# Nanobody design against a MIP18 family-like protein

The target is a MIP18 family-like domain-containing protein from Acidobacteriota.

Target sequence: MLTEERVWEALATVMDPEIPFSIVDLGLVYGVWVLPPDAVKVQVTLTVRGCPLIHRITDDIREAVSRHTGAKQVAVEVVWDPPWNPAMASPEVQKRMGWA

Starting nanobody, numbered sequentially: QVQLVESGGGMVQPGGSLRLSCAASGFAFRYNWMSWVRRAPGKGPEWVSTINGGGSVTSYAESVEGRFTISRDNAKNTLYLQMNSLKPEDTALYYCAKAFFFNGSVGEDYWGQGTQVTVSS

Backbone model:
């Protein structure tokens, strides 16, 4: 069943290529929308503007969401404002990285 | 389905305080950026404040900074706005909304019914 919660579960399996945490734990996912009957929109940012791995990350998101939820259309929108900062990461990530 | 229900409005004298609440259901509240937006009589919507899913990052319109505080309790799926030092120009219908970002601006999806705040002597 395609639900917002299942989309978030899928996104939690997508890892940042430079920081060893998921994009959810890093606070890189700015929004998720389930668009009936079978489409998903994900709004995401990256830790560095101009990251050369942007297409890998967006492909990983599409693949994980499609596989986990069965969604037939997955749109990934990359946004840069507000710029990501370490305060957006989970408390555990901030502690392990020494950001808090 | 997404539901947002605002409460806590009322009439107050200038300089007074009110705390607004927004009960959220039908979506993964804890992950979502949320906003307060207000609409004064005869005016279009004005963004007031935004908070991230974890509650660690907040932002405010210049007109309310220092006076209003946005917060959330993810265990209760509830968004709050503490409004202090209220002014007549704060009189408006206040809405809770699910936030999204577009070209450096904050947009809003899914609005509640609103709660009326009236500041007058």
């Amino acid at each position: 069943m395609l639900t917002e919660e299942r989309v978030w579960e899928a996104l939690a399996t997508v890892m940042d290529p430079e920081i060893p945490f998921s994009i959810v734990d890093l606070g890189l996912v700015y929004g998720v929308w389930v668009l009936p009957p079978d489409a998903v929109k994900v709004q995401v940012t990256l830790t560095v503007r101009g990251c050369p791995l942007i297409h890998r990350i967006t492909d990983d998101i599409r693949e994980a969401v499609s596989r986990h939820t069965g969604a037939k259309q997955v749109a990934v929108e990359v946004v840069w404002d507000p710029p990501w900062n370490p305060a957006m990461a989970s408390p555990e990530v901030q502690k392990r990285m020494g950001w808090a | 389905q997404v539901q947002l229900v605002e409460s806590g409005g009322g009439m107050v004298q200038p300089g007074g305080s009110l705390r607004l609440s927004c009960a959220a259901s039908g979506f993964a509240f804890r992950y979502n950026w949320m906003s307060w937006v207000r609409r004064a009589p005869g005016k279009g919507p004005e963004w007031v404040s935004t908070i991230n899913g974890g509650g660690s990052v907040t932002s405010y319109a210049e007109s309310v900074e220092g006076r209003f505080t946005i917060s959330r309790d993810n265990a209760k799926n509830t968004l709050y706005l503490q409004m202090n030092s209220l002014k007549p120009e704060d009189t408006a219908l206040y809405y809770c909304a699910k936030a999204f970002f577009f070209n450096g601006s904050v947009g809003e999806d899914y609005w509640g019914q609103g709660t009326q705040v009236t500041v007058s002597s």

None of these binders has been made or assayed; all structures and binding effects are predictions.

1. G54F+N103G changes a CDR2 and a CDR3 residue, neither in steady contact with the target. The variant outperforms the starting design in silico and becomes the parent. F54 packs against target D25, A89, S90 and P91, while G103 stays unengaged. Burying a ring against these residues probably explains the gain, though the mutations are not tested separately.

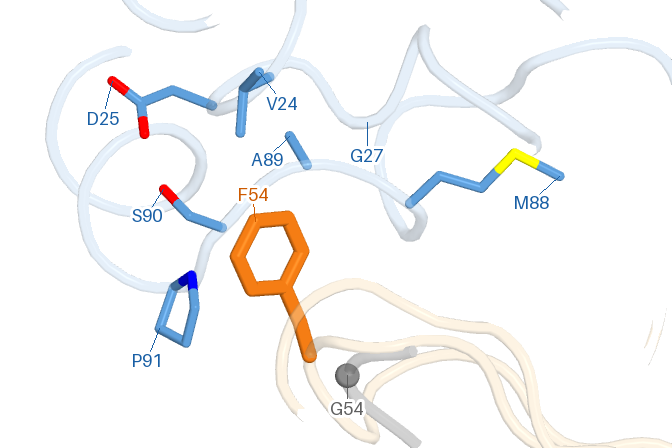
G54F near target D25, A89, S90 and P91, with the old residue gray, the new one orange and the target blue. The close-ups each come from a single predicted structure, whose polar contacts are dashed; some don't hold up in repeat predictions, and the text doesn't count them.

2. F54G+F101Y removes that ring and adds a hydroxyl to CDR3's F101, which rests on target Y30 and P82 and hydrogen-bonds through its backbone to target Q43. Computed binding drops sharply, and the parent stays. Neither new residue holds a contact. Binder F100 moves from target W33 to Y30, and binder F102 takes over P82, but this rearrangement apparently cannot replace the lost packing.

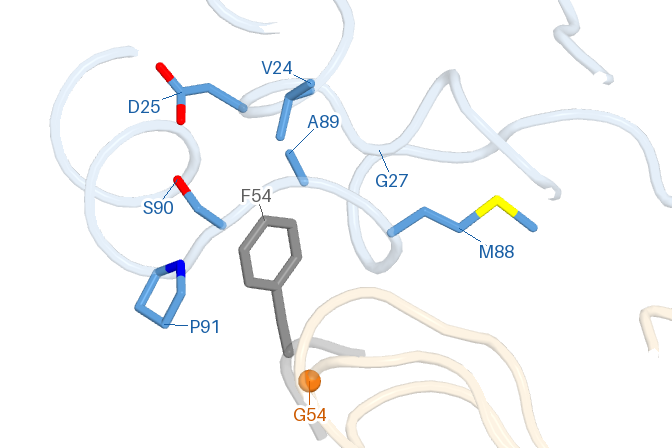
F54G beside target D25, A89, S90 and P91.

3. S56W+F101M replaces a CDR2 serine hydrogen-bonded to the backbone of target A87, along with the ring on target Y30 and P82. It scores far below the parent and is dropped. W56 trades the hydrogen bond for packing on target P91. M101 disengages, binder F102 moves onto P82, and F100 leaves target W33. The disturbed CDR3 is a plausible cause.

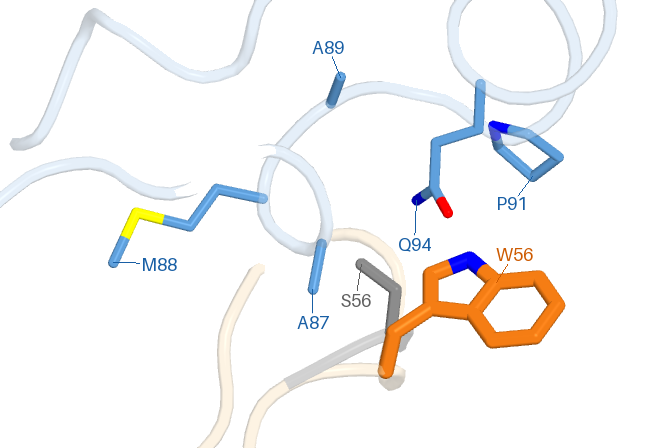
S56W near target A87 and P91.

4. Y31R+G104I alters a CDR1 tyrosine lying on target W8 and V24 and a CDR3 glycine grazing target D81. Computed binding is essentially unchanged, so the parent stays. R31 keeps both partners, presumably through its long aliphatic stem, and I104 finds none. Hydrogen bonds to target Q43 and W33 disappear, perhaps offset by a new one to target E4 and a salt bridge from binder E108 to target K41.

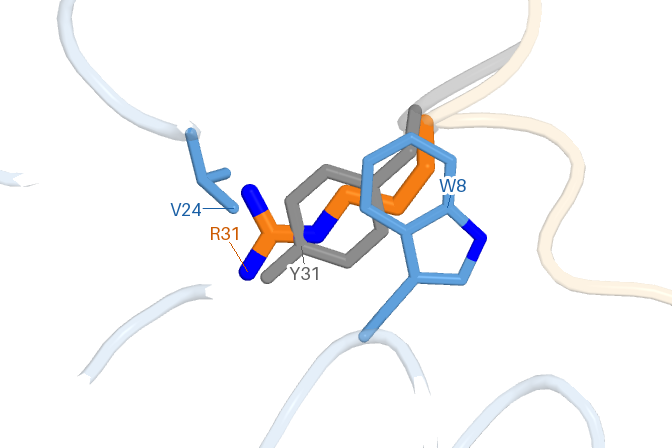
Y31R with target W8 and V24.

5. W33Y+F54L shrinks the binder's CDR1 tryptophan, which touches target M88, and the ring covering target D25 and A89 to P91. The predicted effect is negative, and neither mutation is kept. Y33 contacts target Y30 instead of M88, while L54 only brushes M88, A89 and S90. The smaller side chains probably fill this surface less completely.

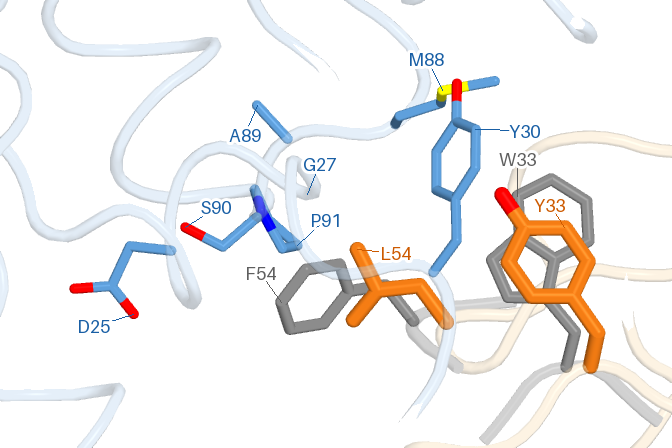
W33Y+F54L among target D25, Y30, M88, A89 and S90.

6. A28V+S56G+F102I changes a CDR1 alanine touching target W8, the serine bonded to target A87, and a CDR3 residue with no stable partner. The variant scores above the parent and replaces it. V28 reaches target E4, E5 and W8. G56 gives up its hydrogen bond, but binder N52 gains one to the backbone of target M88. Fuller packing on the target's first helix and the new bond could both contribute; I102 remains unengaged.

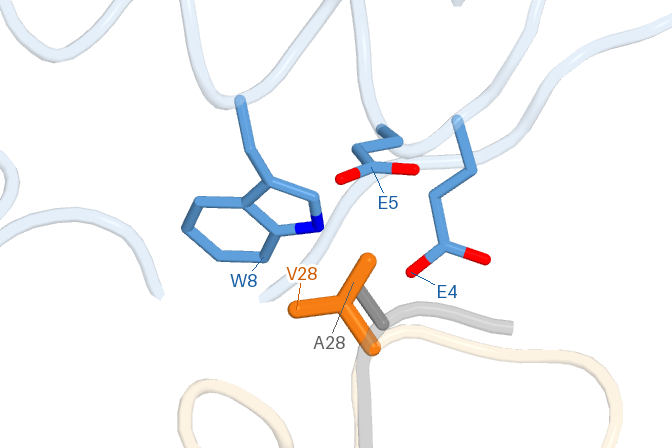
A28V beside target E4, E5 and W8.

7. F54G+G56S+G103D removes the ring, now also touching target V24, and replaces one glycine skimming target A87 and another without contacts. It underperforms heavily in silico and is discarded. S56 recovers its bond to A87, N52 loses its bond to target M88, and neither G54 nor D103 engages the target. Losing the ring's broad footprint is the likeliest cost.

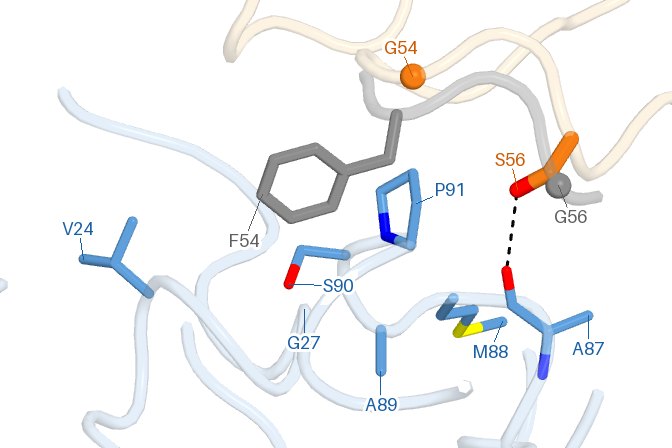
F54G+G56S near target V24 and A87 to P91.

8. V106P+G107A mutates neighboring CDR3 residues that make no lasting target contact. Computed binding goes up, and both mutations pass into the parent. The new residues make no lasting contact either, so the contacts do not explain the gain. Proline and alanine restrict the backbone more than valine and glycine, and might steady the loop.

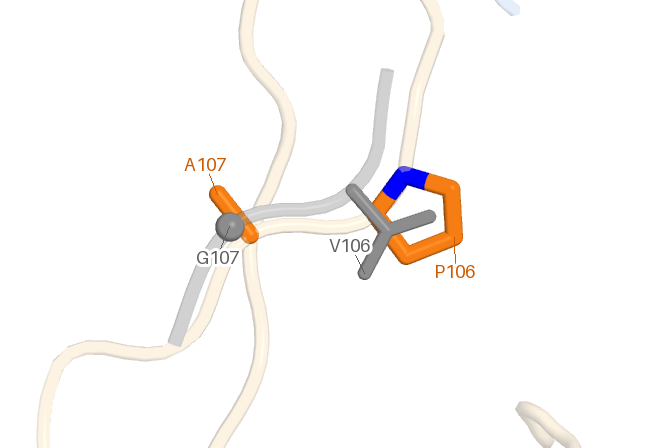
V106P+G107A, with no target residue near enough to show.

9. F100Y+G104I modifies the CDR3 ring on target W33 and the glycine lightly touching target D81 and P82. The predicted effect is strongly negative, so the parent stands. Y100 moves to P82 and I104 settles against target Q43, while F101 loses target Y30 and its bond to Q43. Since variant 4 tolerates G104I, the displacement may reflect this pairing or the changed parent loop.

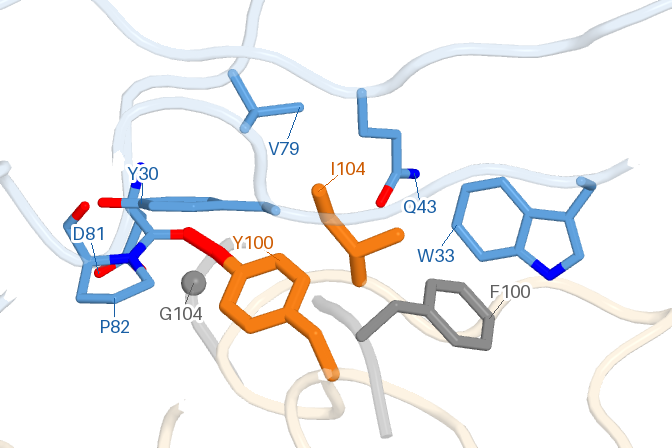
F100Y+G104I among target Y30, W33, Q43 and P82.

10. V28A+F54G+G56S restores three starting residues. In the parent, V28 touches target E5 and W8, F54 covers V24, D25 and A89 to P91, and G56 grazes A87. The variant scores far lower and is set aside. The pose shifts: A28 keeps only a backbone bond to target E4, G54 has no steady partner, and F101 loses target Y30 and Q43. S56 again bonds to A87 as N52 releases M88. Reduced packing probably lets the binder slip.

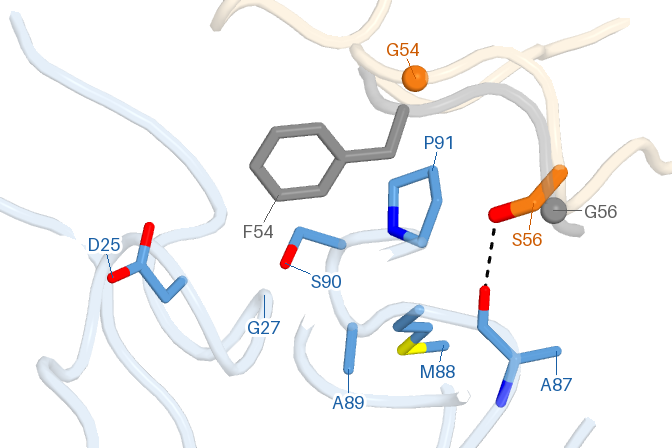
F54G+G56S beside target D25 and A87 to P91.

11. V28R+F100L replaces the valine on target E5 and W8 and the ring on target W33. Computed binding falls steeply, leaving the parent in place. R28 forms salt bridges with target E5 and E9, and L100 still touches W33. However, binder N32 and D109 lose their hydrogen bonds to target E4 and W33, respectively. Surface charge pairs may be poor compensation for those bonds and an aromatic contact.

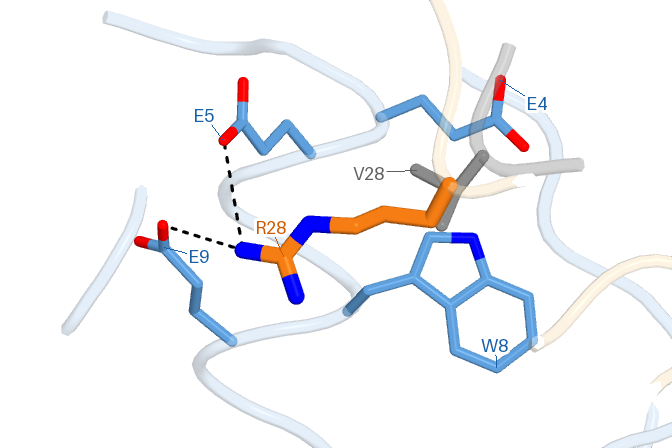
V28R with target E4, E5, W8 and E9.

12. Y31F+N32D+F100L changes the tyrosine on target W8 and V24, the CDR1 asparagine bonded to target E4, and the ring on target W33. The variant greatly underperforms in silico and is not kept. F31 preserves its packing, but D32 puts a negative charge beside E4. L100 moves onto target P82, and F101 loses all its partners. Both repulsion and CDR3 displacement are plausible causes.

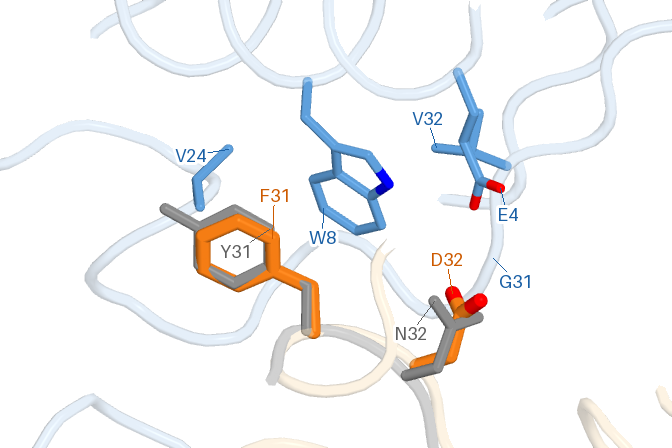
Y31F+N32D near target E4, W8 and V24.

13. Y31L+F101Q removes two rings, one against target W8 and V24, the other against target Y30 and P82. It scores far below the parent, which is retained. L31 keeps both contacts, whereas Q101 disengages. F100 and D109 also let go of target W33, and F54 loses target V24. A polar amide probably suits the hydrophobic Y30 and P82 patch poorly.

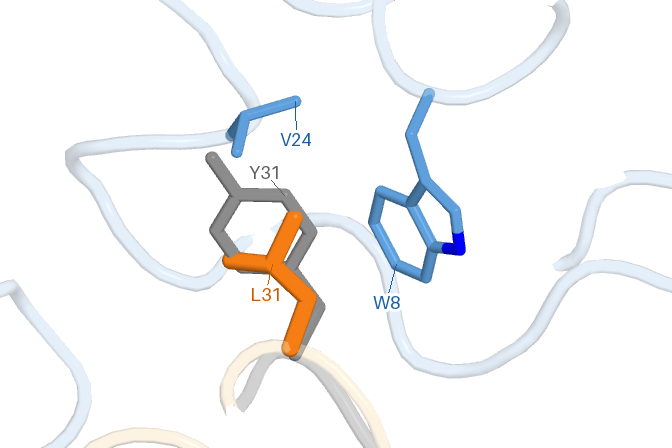
Y31L beside target W8 and V24.

14. N32I+F101M+G104S alters the asparagine bonded to target E4, the ring on target Y30 and P82, and the glycine near target D81. Computed binding goes down markedly, and nothing carries forward. I32 exchanges its bond for contact with target W8. M101 keeps the phenylalanine's contacts this time, and S104 hydrogen-bonds to D81. The contacts explain little of so large a drop, though the lost E4 bond or reduced flexibility at 104 may matter.

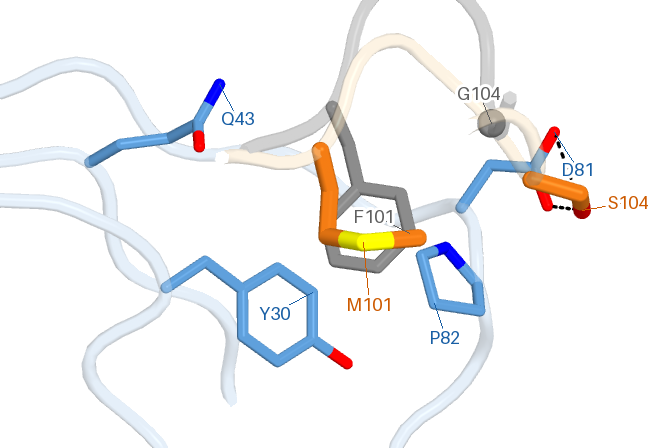
F101M+G104S among target Y30, Q43, D81 and P82.

15. V28A+F54S+G104D trims the valine on target E5 and W8, replaces the ring spanning target V24, D25 and A89 to P91, and adds charge near target D81. The predicted effect is large and negative; the parent stays. A28 retains only W8, S54 merely hydrogen-bonds to the A89 backbone, and D104 finds no partner. N52 and F101 lose target M88 and Y30, respectively. A small polar contact seems unable to replace broad packing.

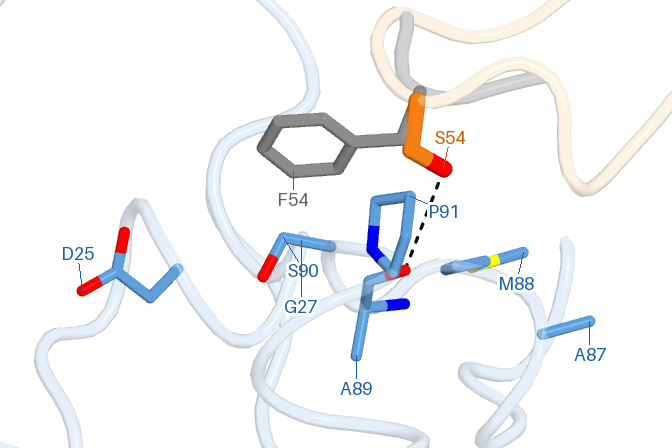
F54S near target D25, A89, S90 and P91.

16. F54Y+F100Y adds hydroxyls to the CDR2 ring beside target V24 and the CDR3 ring on target W33. The variant scores about level with the parent and does not replace it. Y54 hydrogen-bonds to the V24 backbone while keeping its other packing, and Y100 stays on W33. Both sites appear to accept tyrosine, suggesting that F100Y alone does not explain variant 9.

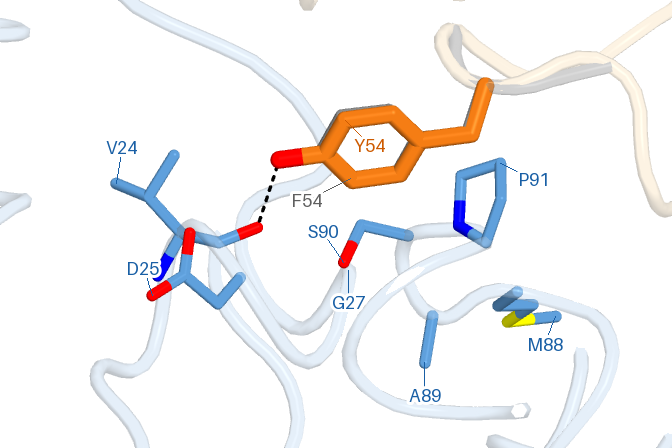
F54Y with target V24, D25 and A89 to P91.

17. W33F+G104H changes the binder tryptophan spanning target Y30 and M88 and the glycine brushing target D81 and P82. It underperforms by a wide margin in silico and is rejected. F33 keeps Y30 but loses M88. H104 takes F100's place on target W33, while F101 loses its bond to target Q43 and F54 leaves V24. Shorter reach at 33 and crowding from 104 may both contribute.

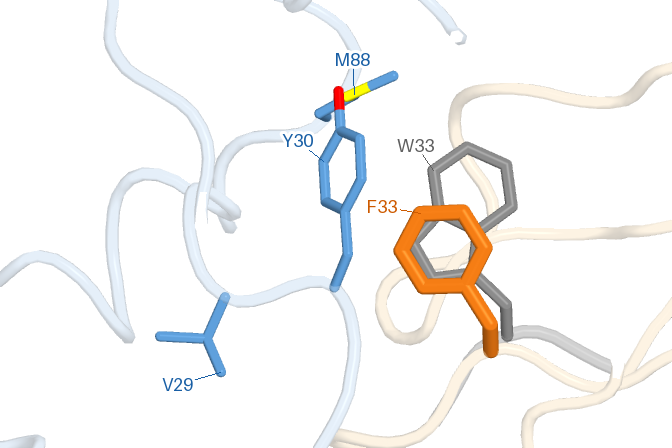
Binder W33F beside target V29, Y30 and M88.

The best design is variant 8, carrying A28V+G54F+S56G+F102I+N103G+V106P+G107A. It far outperforms the starting nanobody in silico, and its interface is predicted with confidence.

Final sequence: QVQLVESGGGMVQPGGSLRLSCAASGFVFRYNWMSWVRRAPGKGPEWVSTINGFGGVTSYAESVEGRFTISRDNAKNTLYLQMNSLKPEDTALYYCAKAFFIGGSPAEDYWGQGTQVTVSS

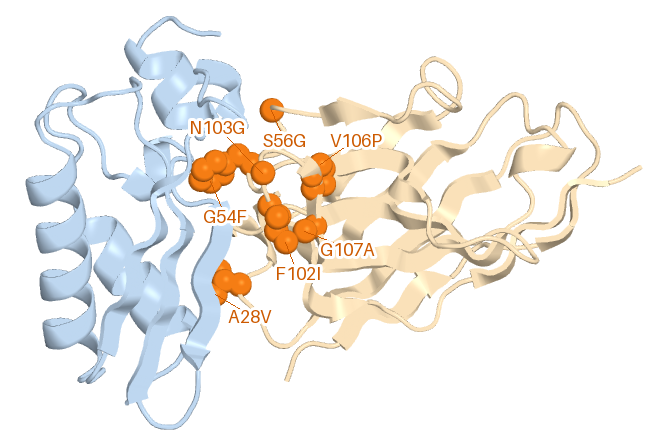
The final complex, with the target pale blue, the binder pale orange and side chains that differ from the start as orange spheres.

Against this target, the predictions favor aromatic packing from all three CDRs. Binder position 54 prefers phenylalanine or tyrosine against target D25 and A89 to P91. F101 covers target Y30 and P82 and bonds through its backbone to Q43, while a ring at 100 and the hydrogen bond from D109 hold target W33. The binder's own W33 bridges target Y30 and M88. Around these, the models favor V28 on the target's first helix, neutral N32 bonded to target E4, and N52 and V57 at target M88. Position 31 appears more permissive, since several side chains reach target W8 and V24.

The predictions disfavor small or aliphatic residues at 54, smaller rings at 33, leucine at 100, replacement of F101, and negative charge beside target E4. Glycine is the safest choice at 104. Because every variant combines mutations, these preferences are inferred, but added salt bridges or hydrogen bonds repeatedly fail to rescue computed binding once aromatic packing is lost.